# Refining a minibinder against a Pseudomonas AMP-binding protein

The target is an AMP-binding protein from an unclassified Pseudomonas, and the sequence used may be a single domain of it. The site is a largely nonpolar helix with neighbouring strands and loops, bordered by some charged residues.

Target sequence: AAGVGSDNIVPVCMERSVEMVVALLGIVHAGAAWLPLDPELPTTRLAFLIEDADAKVTLTQAQWLSRLPVGHQAWTLDALPQASA

Starting design, an 85-residue minibinder with three helices: MSKEEKEKRRKKYKKIADEIFEELEKKNEENAKKFGGKKIFKISKKDMRELKKLLFKAFAEEGIDVDLFFKEAKETSKKLKKIVN

Structure prediction before any mutation:
Amino acid sequence: AAGVGSDNIVPVCMERSVEMVVALLGIVHAGAAWLPLDPELPTTRLAFLIEDADAKVTLTQAQWLSRLPVGHQAWTLDALPQASA
Amino acid sequence: MSKEEKEKRRKKYKKIADEIFEELEKKNEENAKKFGGKKIFKISKKDMRELKKLLFKAFAEEGIDVDLFFKEAKETSKKLKKIVN
């Protein structure tokens, strides 16, 4: 598959959930690798990890979107019920 | 579906996600060492088929809507391919 072993790392900033599995499957189908991020980390730590990975987009949930650095492209996944614990 | 039924399903989804992540960690132990100890995950097509089998089994046992799950994974992949390609 195109992109396997490539430089494309897609961070996933989500708690363990079915949405995280959706994100992982989407990343693998695209031929990219993923980097799990702890959504409770401070924004400065998340920004460092995202920049270190040279990430173009991070997959997240609506509840964690504000934790990500301003100006970074982030997508939220709404595939399944959104109420979080 | 009642609020209580939705919460019970969310707990079941989380349990399924935990099982999937345990299997992913086992398959990617060498990859984590390759990247300086960071847990960056890459999955072969063979491992992806095995993960899909685990998802189908767990979802069938719990009566979870597998079609919605994979529909969102496909949409995520399409969006990612535009970015990572």

All structures and effects on binding described here come from computation, not experiment. Each round mutates the binder and compares the result with the working design, the best so far.

## Round 1: p.Thr76Ser

Binder Thr76, in helix 3, rests against target Gly26. Checked in silico, p.Thr76Ser looks like a downgrade and is dropped. The mutant cannot be placed reliably on the target. Glycine has no side chain, so threonine's methyl group may fill space that serine leaves empty.

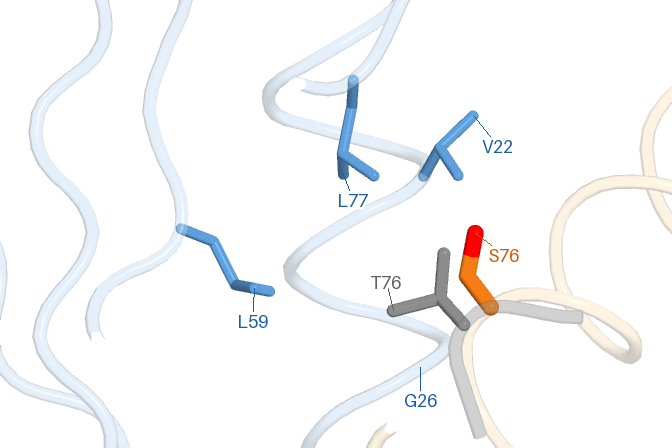
p.Thr76Ser near target Val22, Gly26, Leu59 and Leu77, with the old side chain gray, the new one orange and target residues blue. Throughout, dashed lines are the polar contacts of just the one model drawn; the text goes by what most predictions agree on, which may be fewer bonds.

## Round 2: p.Leu80Met

Binder Leu80, also in helix 3, sits among target Val10, Ile27, Ala30 and Trp75. With p.Leu80Met, predicted binding is looser, so leucine stays. No dependable bound arrangement emerges. Methionine is nonpolar too, but its flexible, unbranched chain may fit this pocket less well.

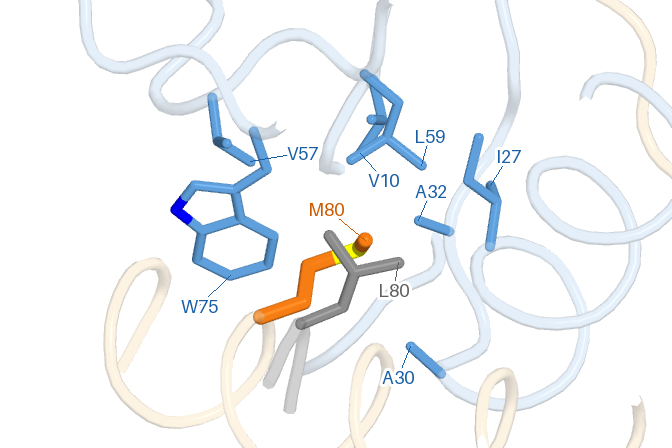
p.Leu80Met among target Val10, Ile27, Ala30 and Trp75.

## Round 3: p.Lys38Gln

Binder Lys38, in a loop, forms a salt bridge with target Asp52. The p.Lys38Gln substitution is neutral for predicted affinity and is not kept. Glutamine only grazes target Leu35 and Leu49, suggesting that the bridge contributes little.

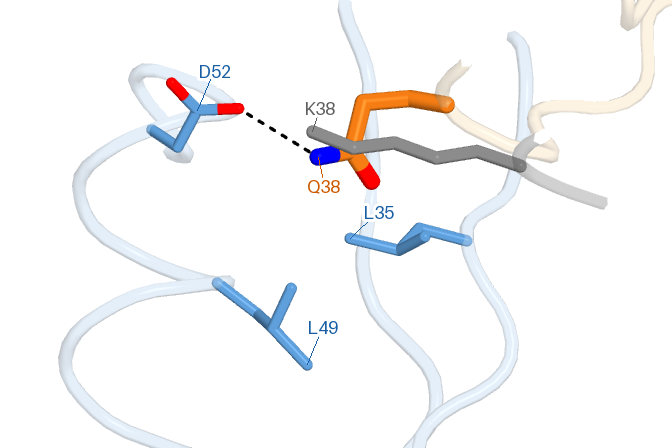
p.Lys38Gln beside target Leu35, Leu49 and Asp52.

## Round 4: p.Asp18Leu

Binder Asp18, in helix 1, pairs with the positive charge of target Arg16. Built into the working design, p.Asp18Leu loosens modelled binding and is discarded. Leucine still touches the arginine but cannot accept its hydrogen bonds, which probably explains the loss.

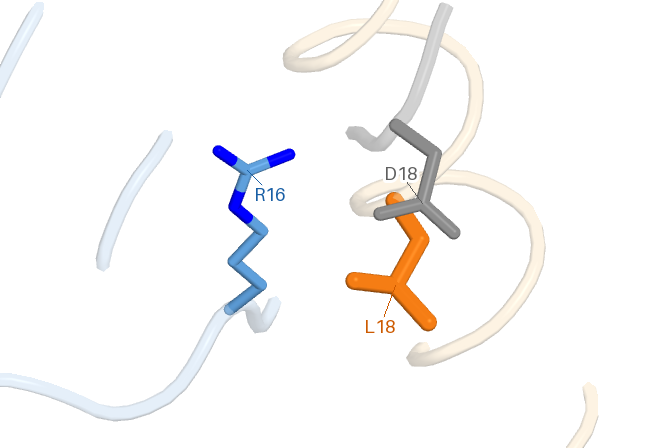
p.Asp18Leu beside target Arg16.

## Round 5: p.Tyr13Phe

Binder Tyr13, in helix 1, contacts target Val18 and Leu80. In silico, p.Tyr13Phe looks like a wash, so tyrosine remains. Phenylalanine keeps only the Val18 contact, and the hydroxyl appears dispensable.

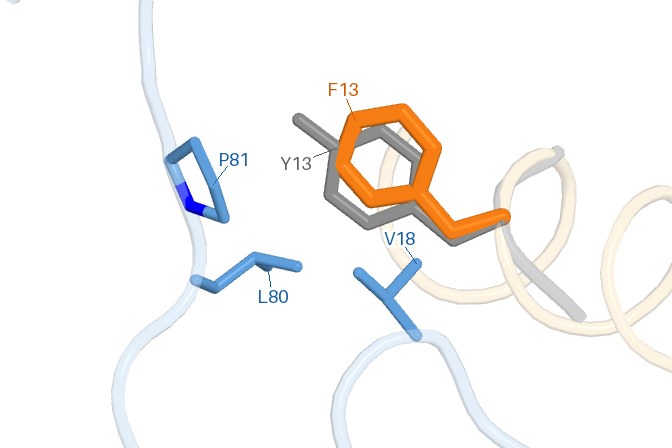
p.Tyr13Phe near target Val18, Leu80 and Pro81.

## Round 6: p.Ile40Val

Binder Ile40, in a loop, leans on target Ile9. The p.Ile40Val variant is computed to be indistinguishable from the working design and is set aside. Valine touches target Ile9 and Leu35, so a smaller branched side chain seems sufficient.

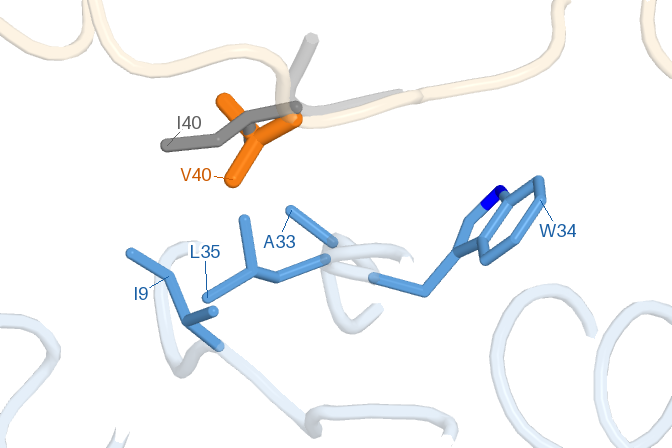
p.Ile40Val beside target Ile9 and Leu35.

## Round 7: p.Phe69Ile

Binder Phe69, in helix 3, lies against target Val18. The p.Phe69Ile substitution enhances predicted affinity and joins the working design. Isoleucine keeps that contact, binder Phe59 now reaches the same valine, and binder Tyr13 and Ile20 lose contacts. The smaller residue may let its neighbours settle in this pose, though the contacts give no clear explanation.

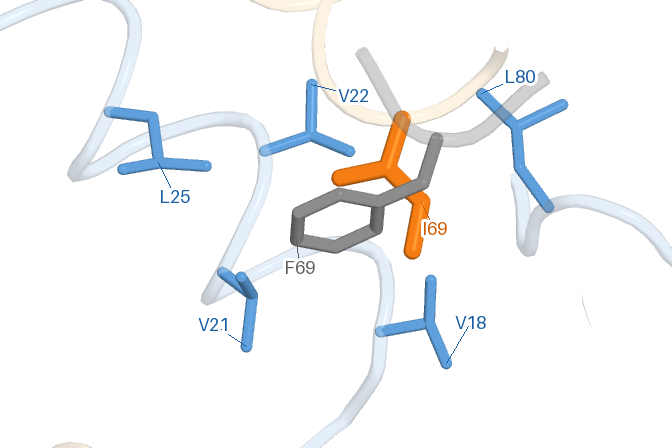
p.Phe69Ile near target Val18, Val21, Val22 and Leu25.

## Round 8: p.Thr76Ile

Binder Thr76 covers target Gly26. Introducing p.Thr76Ile preserves modelled binding, and threonine stays. Isoleucine also reaches target Val22 and Leu77, without net benefit. Taken with the serine result, this suggests that branched bulk matters more here than the hydroxyl.

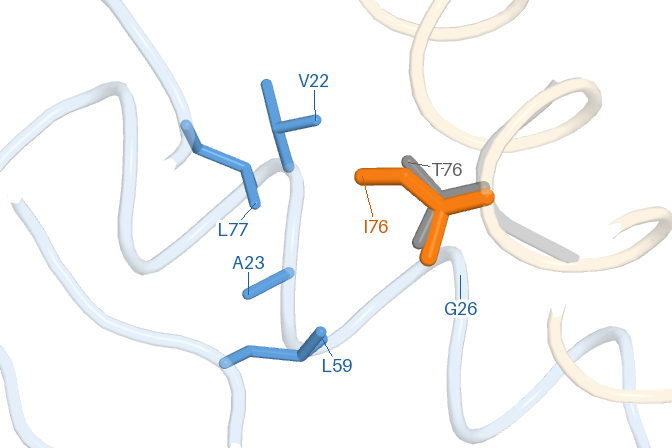
p.Thr76Ile near target Val22, Gly26 and Leu77.

## Round 9: p.Ser77Ala

Binder Ser77, in helix 3, touches target Gly26 and His29 and hydrogen-bonds to the backbone of Ala30. Computationally, p.Ser77Ala looks like an even trade and is not adopted. Alanine nestles against the same residues, so a close fit may serve as well as the hydrogen bond.

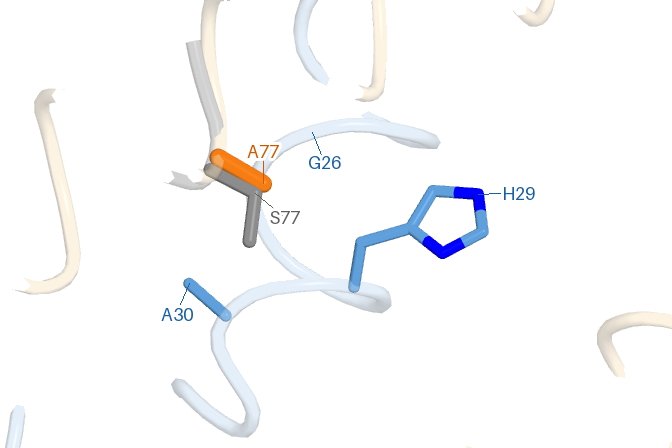
p.Ser77Ala against target Gly26, His29 and Ala30.

## Round 10: p.Asp18Asn

Binder Asp18 still forms its salt bridge with target Arg16. Predicted binding with p.Asp18Asn is about level with the working design, which stands. Asparagine hydrogen-bonds to the arginine, as leucine could not. In this pose, a polar partner seems to be enough, charged or not.

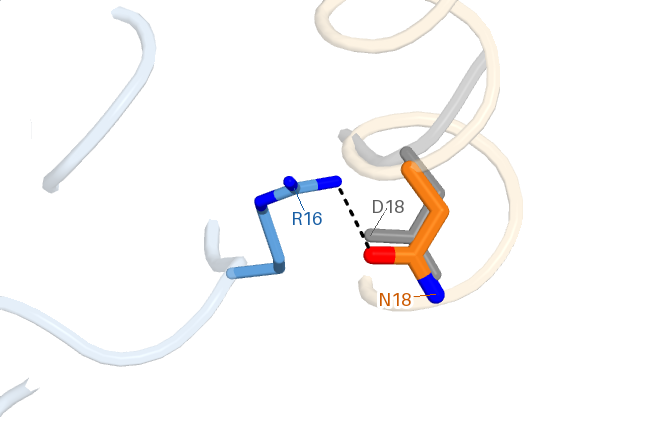
p.Asp18Asn beside target Arg16.

## Round 11: p.Leu51Ala

Binder Leu51, in helix 2, presses against target Leu25. The p.Leu51Ala substitution greatly enhances predicted affinity and is carried forward. Alanine only brushes target Met20 and Val21, but the whole binder shifts. Its Ile20 and Leu24 now meet target Leu25, and its Lys27 reaches target Val28. Meanwhile its Lys14, Ala17 and Asp18 leave target Arg16. Leucine's bulk may have been blocking a better overall fit.

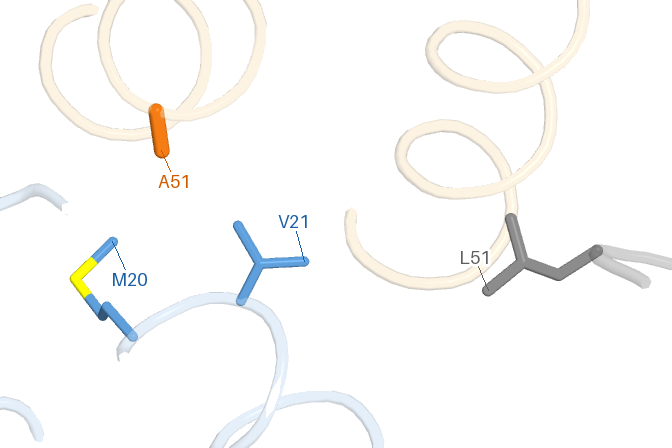
p.Leu51Ala near target Met20 and Val21, with the old binder laid onto the new pose.

## Round 12: p.Ile69Phe

Binder Ile69 now touches target Val22 and Leu80. Restoring the original residue with p.Ile69Phe tightens modelled binding, and the mutation is kept. The ring spans target Val18, Val21, Val22, Leu25 and Leu80, while binder Glu23 gains a hydrogen bond to target His29. The shift has probably given phenylalanine a broader surface to cover, reversing the earlier preference. A choice made in one pose is worth retesting in another.

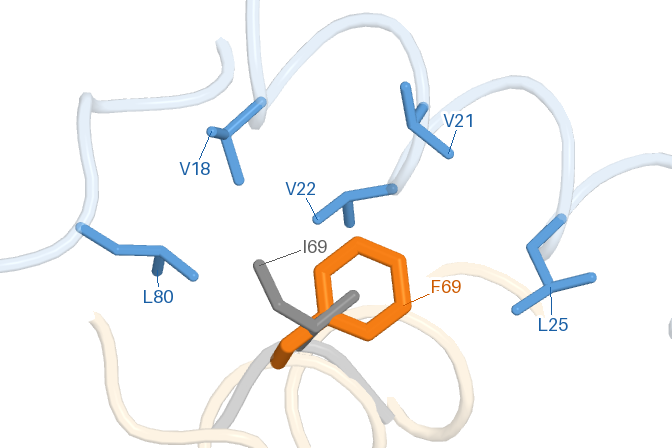
p.Ile69Phe among target Val18, Val21, Val22, Leu25 and Leu80.

## Round 13: p.Lys34Met

Binder Lys34, in helix 1, hydrogen-bonds to the backbone of target Ser6 and forms a salt bridge with Asp7. In silico, p.Lys34Met looks like a wash, so lysine stays. Methionine makes no lasting contact. The lost interactions may be worth little because water competes for them.

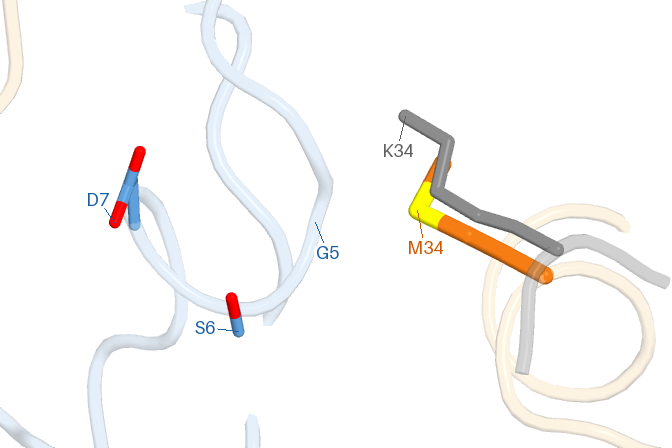
p.Lys34Met near target Gly5, Ser6 and Asp7.

## Round 14: p.Lys34Val

The same binder lysine, which engages target Ser6 and Asp7, now becomes valine. The p.Lys34Val variant is predicted to bind much like the working design and is passed over. Valine has no persistent partner either, suggesting that neither charge nor length matters much here.

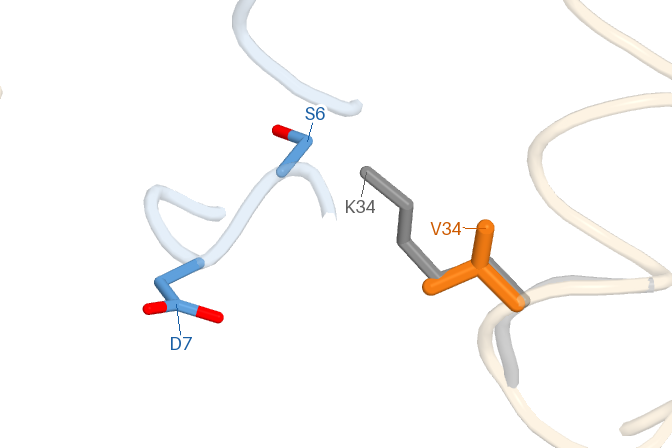
p.Lys34Val near target Ser6 and Asp7.

## Round 15: p.Leu80Lys

Binder Leu80 fills the pocket formed by target Val10, Ile27, Ala30, Leu59 and Trp75. The p.Leu80Lys substitution sharply reduces predicted affinity and is rejected. Lysine merely skims Trp75, and binder Met48, Ala51 and Leu54 lose contacts too. Burying a charge among nonpolar residues is costly, which probably keeps lysine out of the pocket.

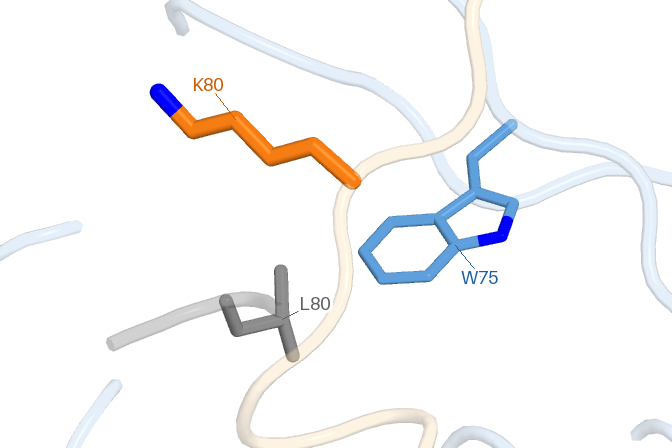
p.Leu80Lys near target Trp75, with the old binder laid onto the new pose.

## Round 16: p.Glu23Ala

Binder Glu23, in helix 1, touches target Val28 and hydrogen-bonds to His29. Placed in the working design, p.Glu23Ala preserves modelled binding and is not retained. Alanine holds neither contact, so this hydrogen bond is unlikely to explain the gain in round 12.

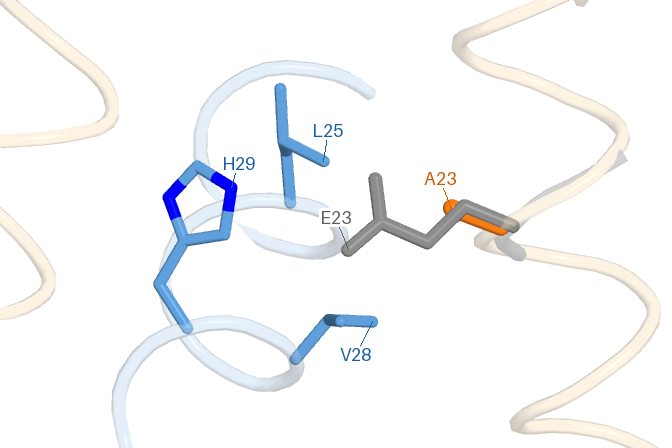
p.Glu23Ala near target Leu25, Val28 and His29.

## Round 17: p.Leu80Ile

Binder Leu80 remains seated among target Val10, Ile27, Ala30, Leu59 and Trp75. By computation, p.Leu80Ile makes little difference, and leucine stays. Isoleucine retains only the Ile27 and Ala30 contacts. Given the methionine and lysine results, a branched, nonpolar side chain seems more important than touching every wall of the pocket.

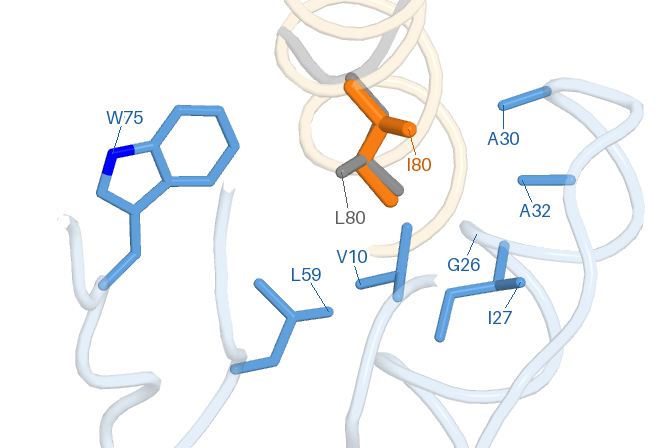
p.Leu80Ile among target Val10, Ile27, Ala30, Leu59 and Trp75.

## The resulting design

The best design overall comes from round 12. Because position 69 returns to phenylalanine, it differs from the start only by p.Leu51Ala. It is predicted to bind far better, and its interface is modelled with confidence.

Final sequence: MSKEEKEKRRKKYKKIADEIFEELEKKNEENAKKFGGKKIFKISKKDMREAKKLLFKAFAEEGIDVDLFFKEAKETSKKLKKIVN

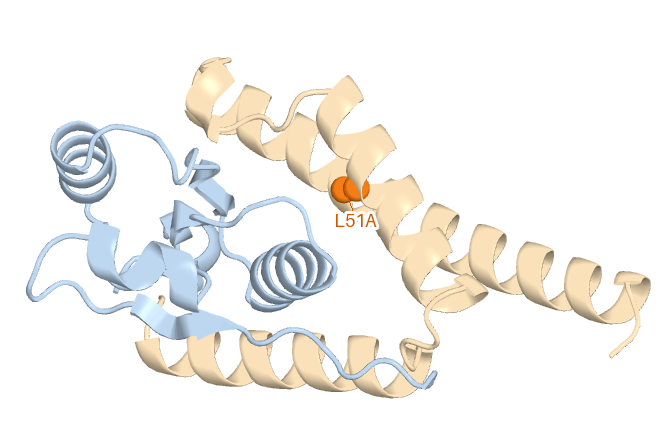
The whole final complex, with the target pale blue, the binder pale orange and the side chain that differs from the start as orange spheres.

## What this target wants

The predictions favor nonpolar coverage of the target from Val18 to Ala30, much of it supplied by binder helix 3. Binder position 80 does best with leucine or isoleucine in the pocket by target Ile27 and Trp75. Methionine and especially lysine are to be avoided there. Binder position 76, over target Gly26, takes threonine or isoleucine but fares worse with serine.

At binder position 51, alanine is strongly favored over leucine, apparently because it permits a different pose. In that pose, position 69 prefers phenylalanine to isoleucine for covering the patch around target Val21 and Val22.

Polar contacts mostly count for less in the models. Binder positions 23, 34, 38 and 77 each give up a hydrogen bond or salt bridge with little predicted effect. The exception is position 18, which favors aspartate or asparagine over leucine while it faces target Arg16. In the final pose, binder Asp47 supplies that salt bridge, although no round tests its importance.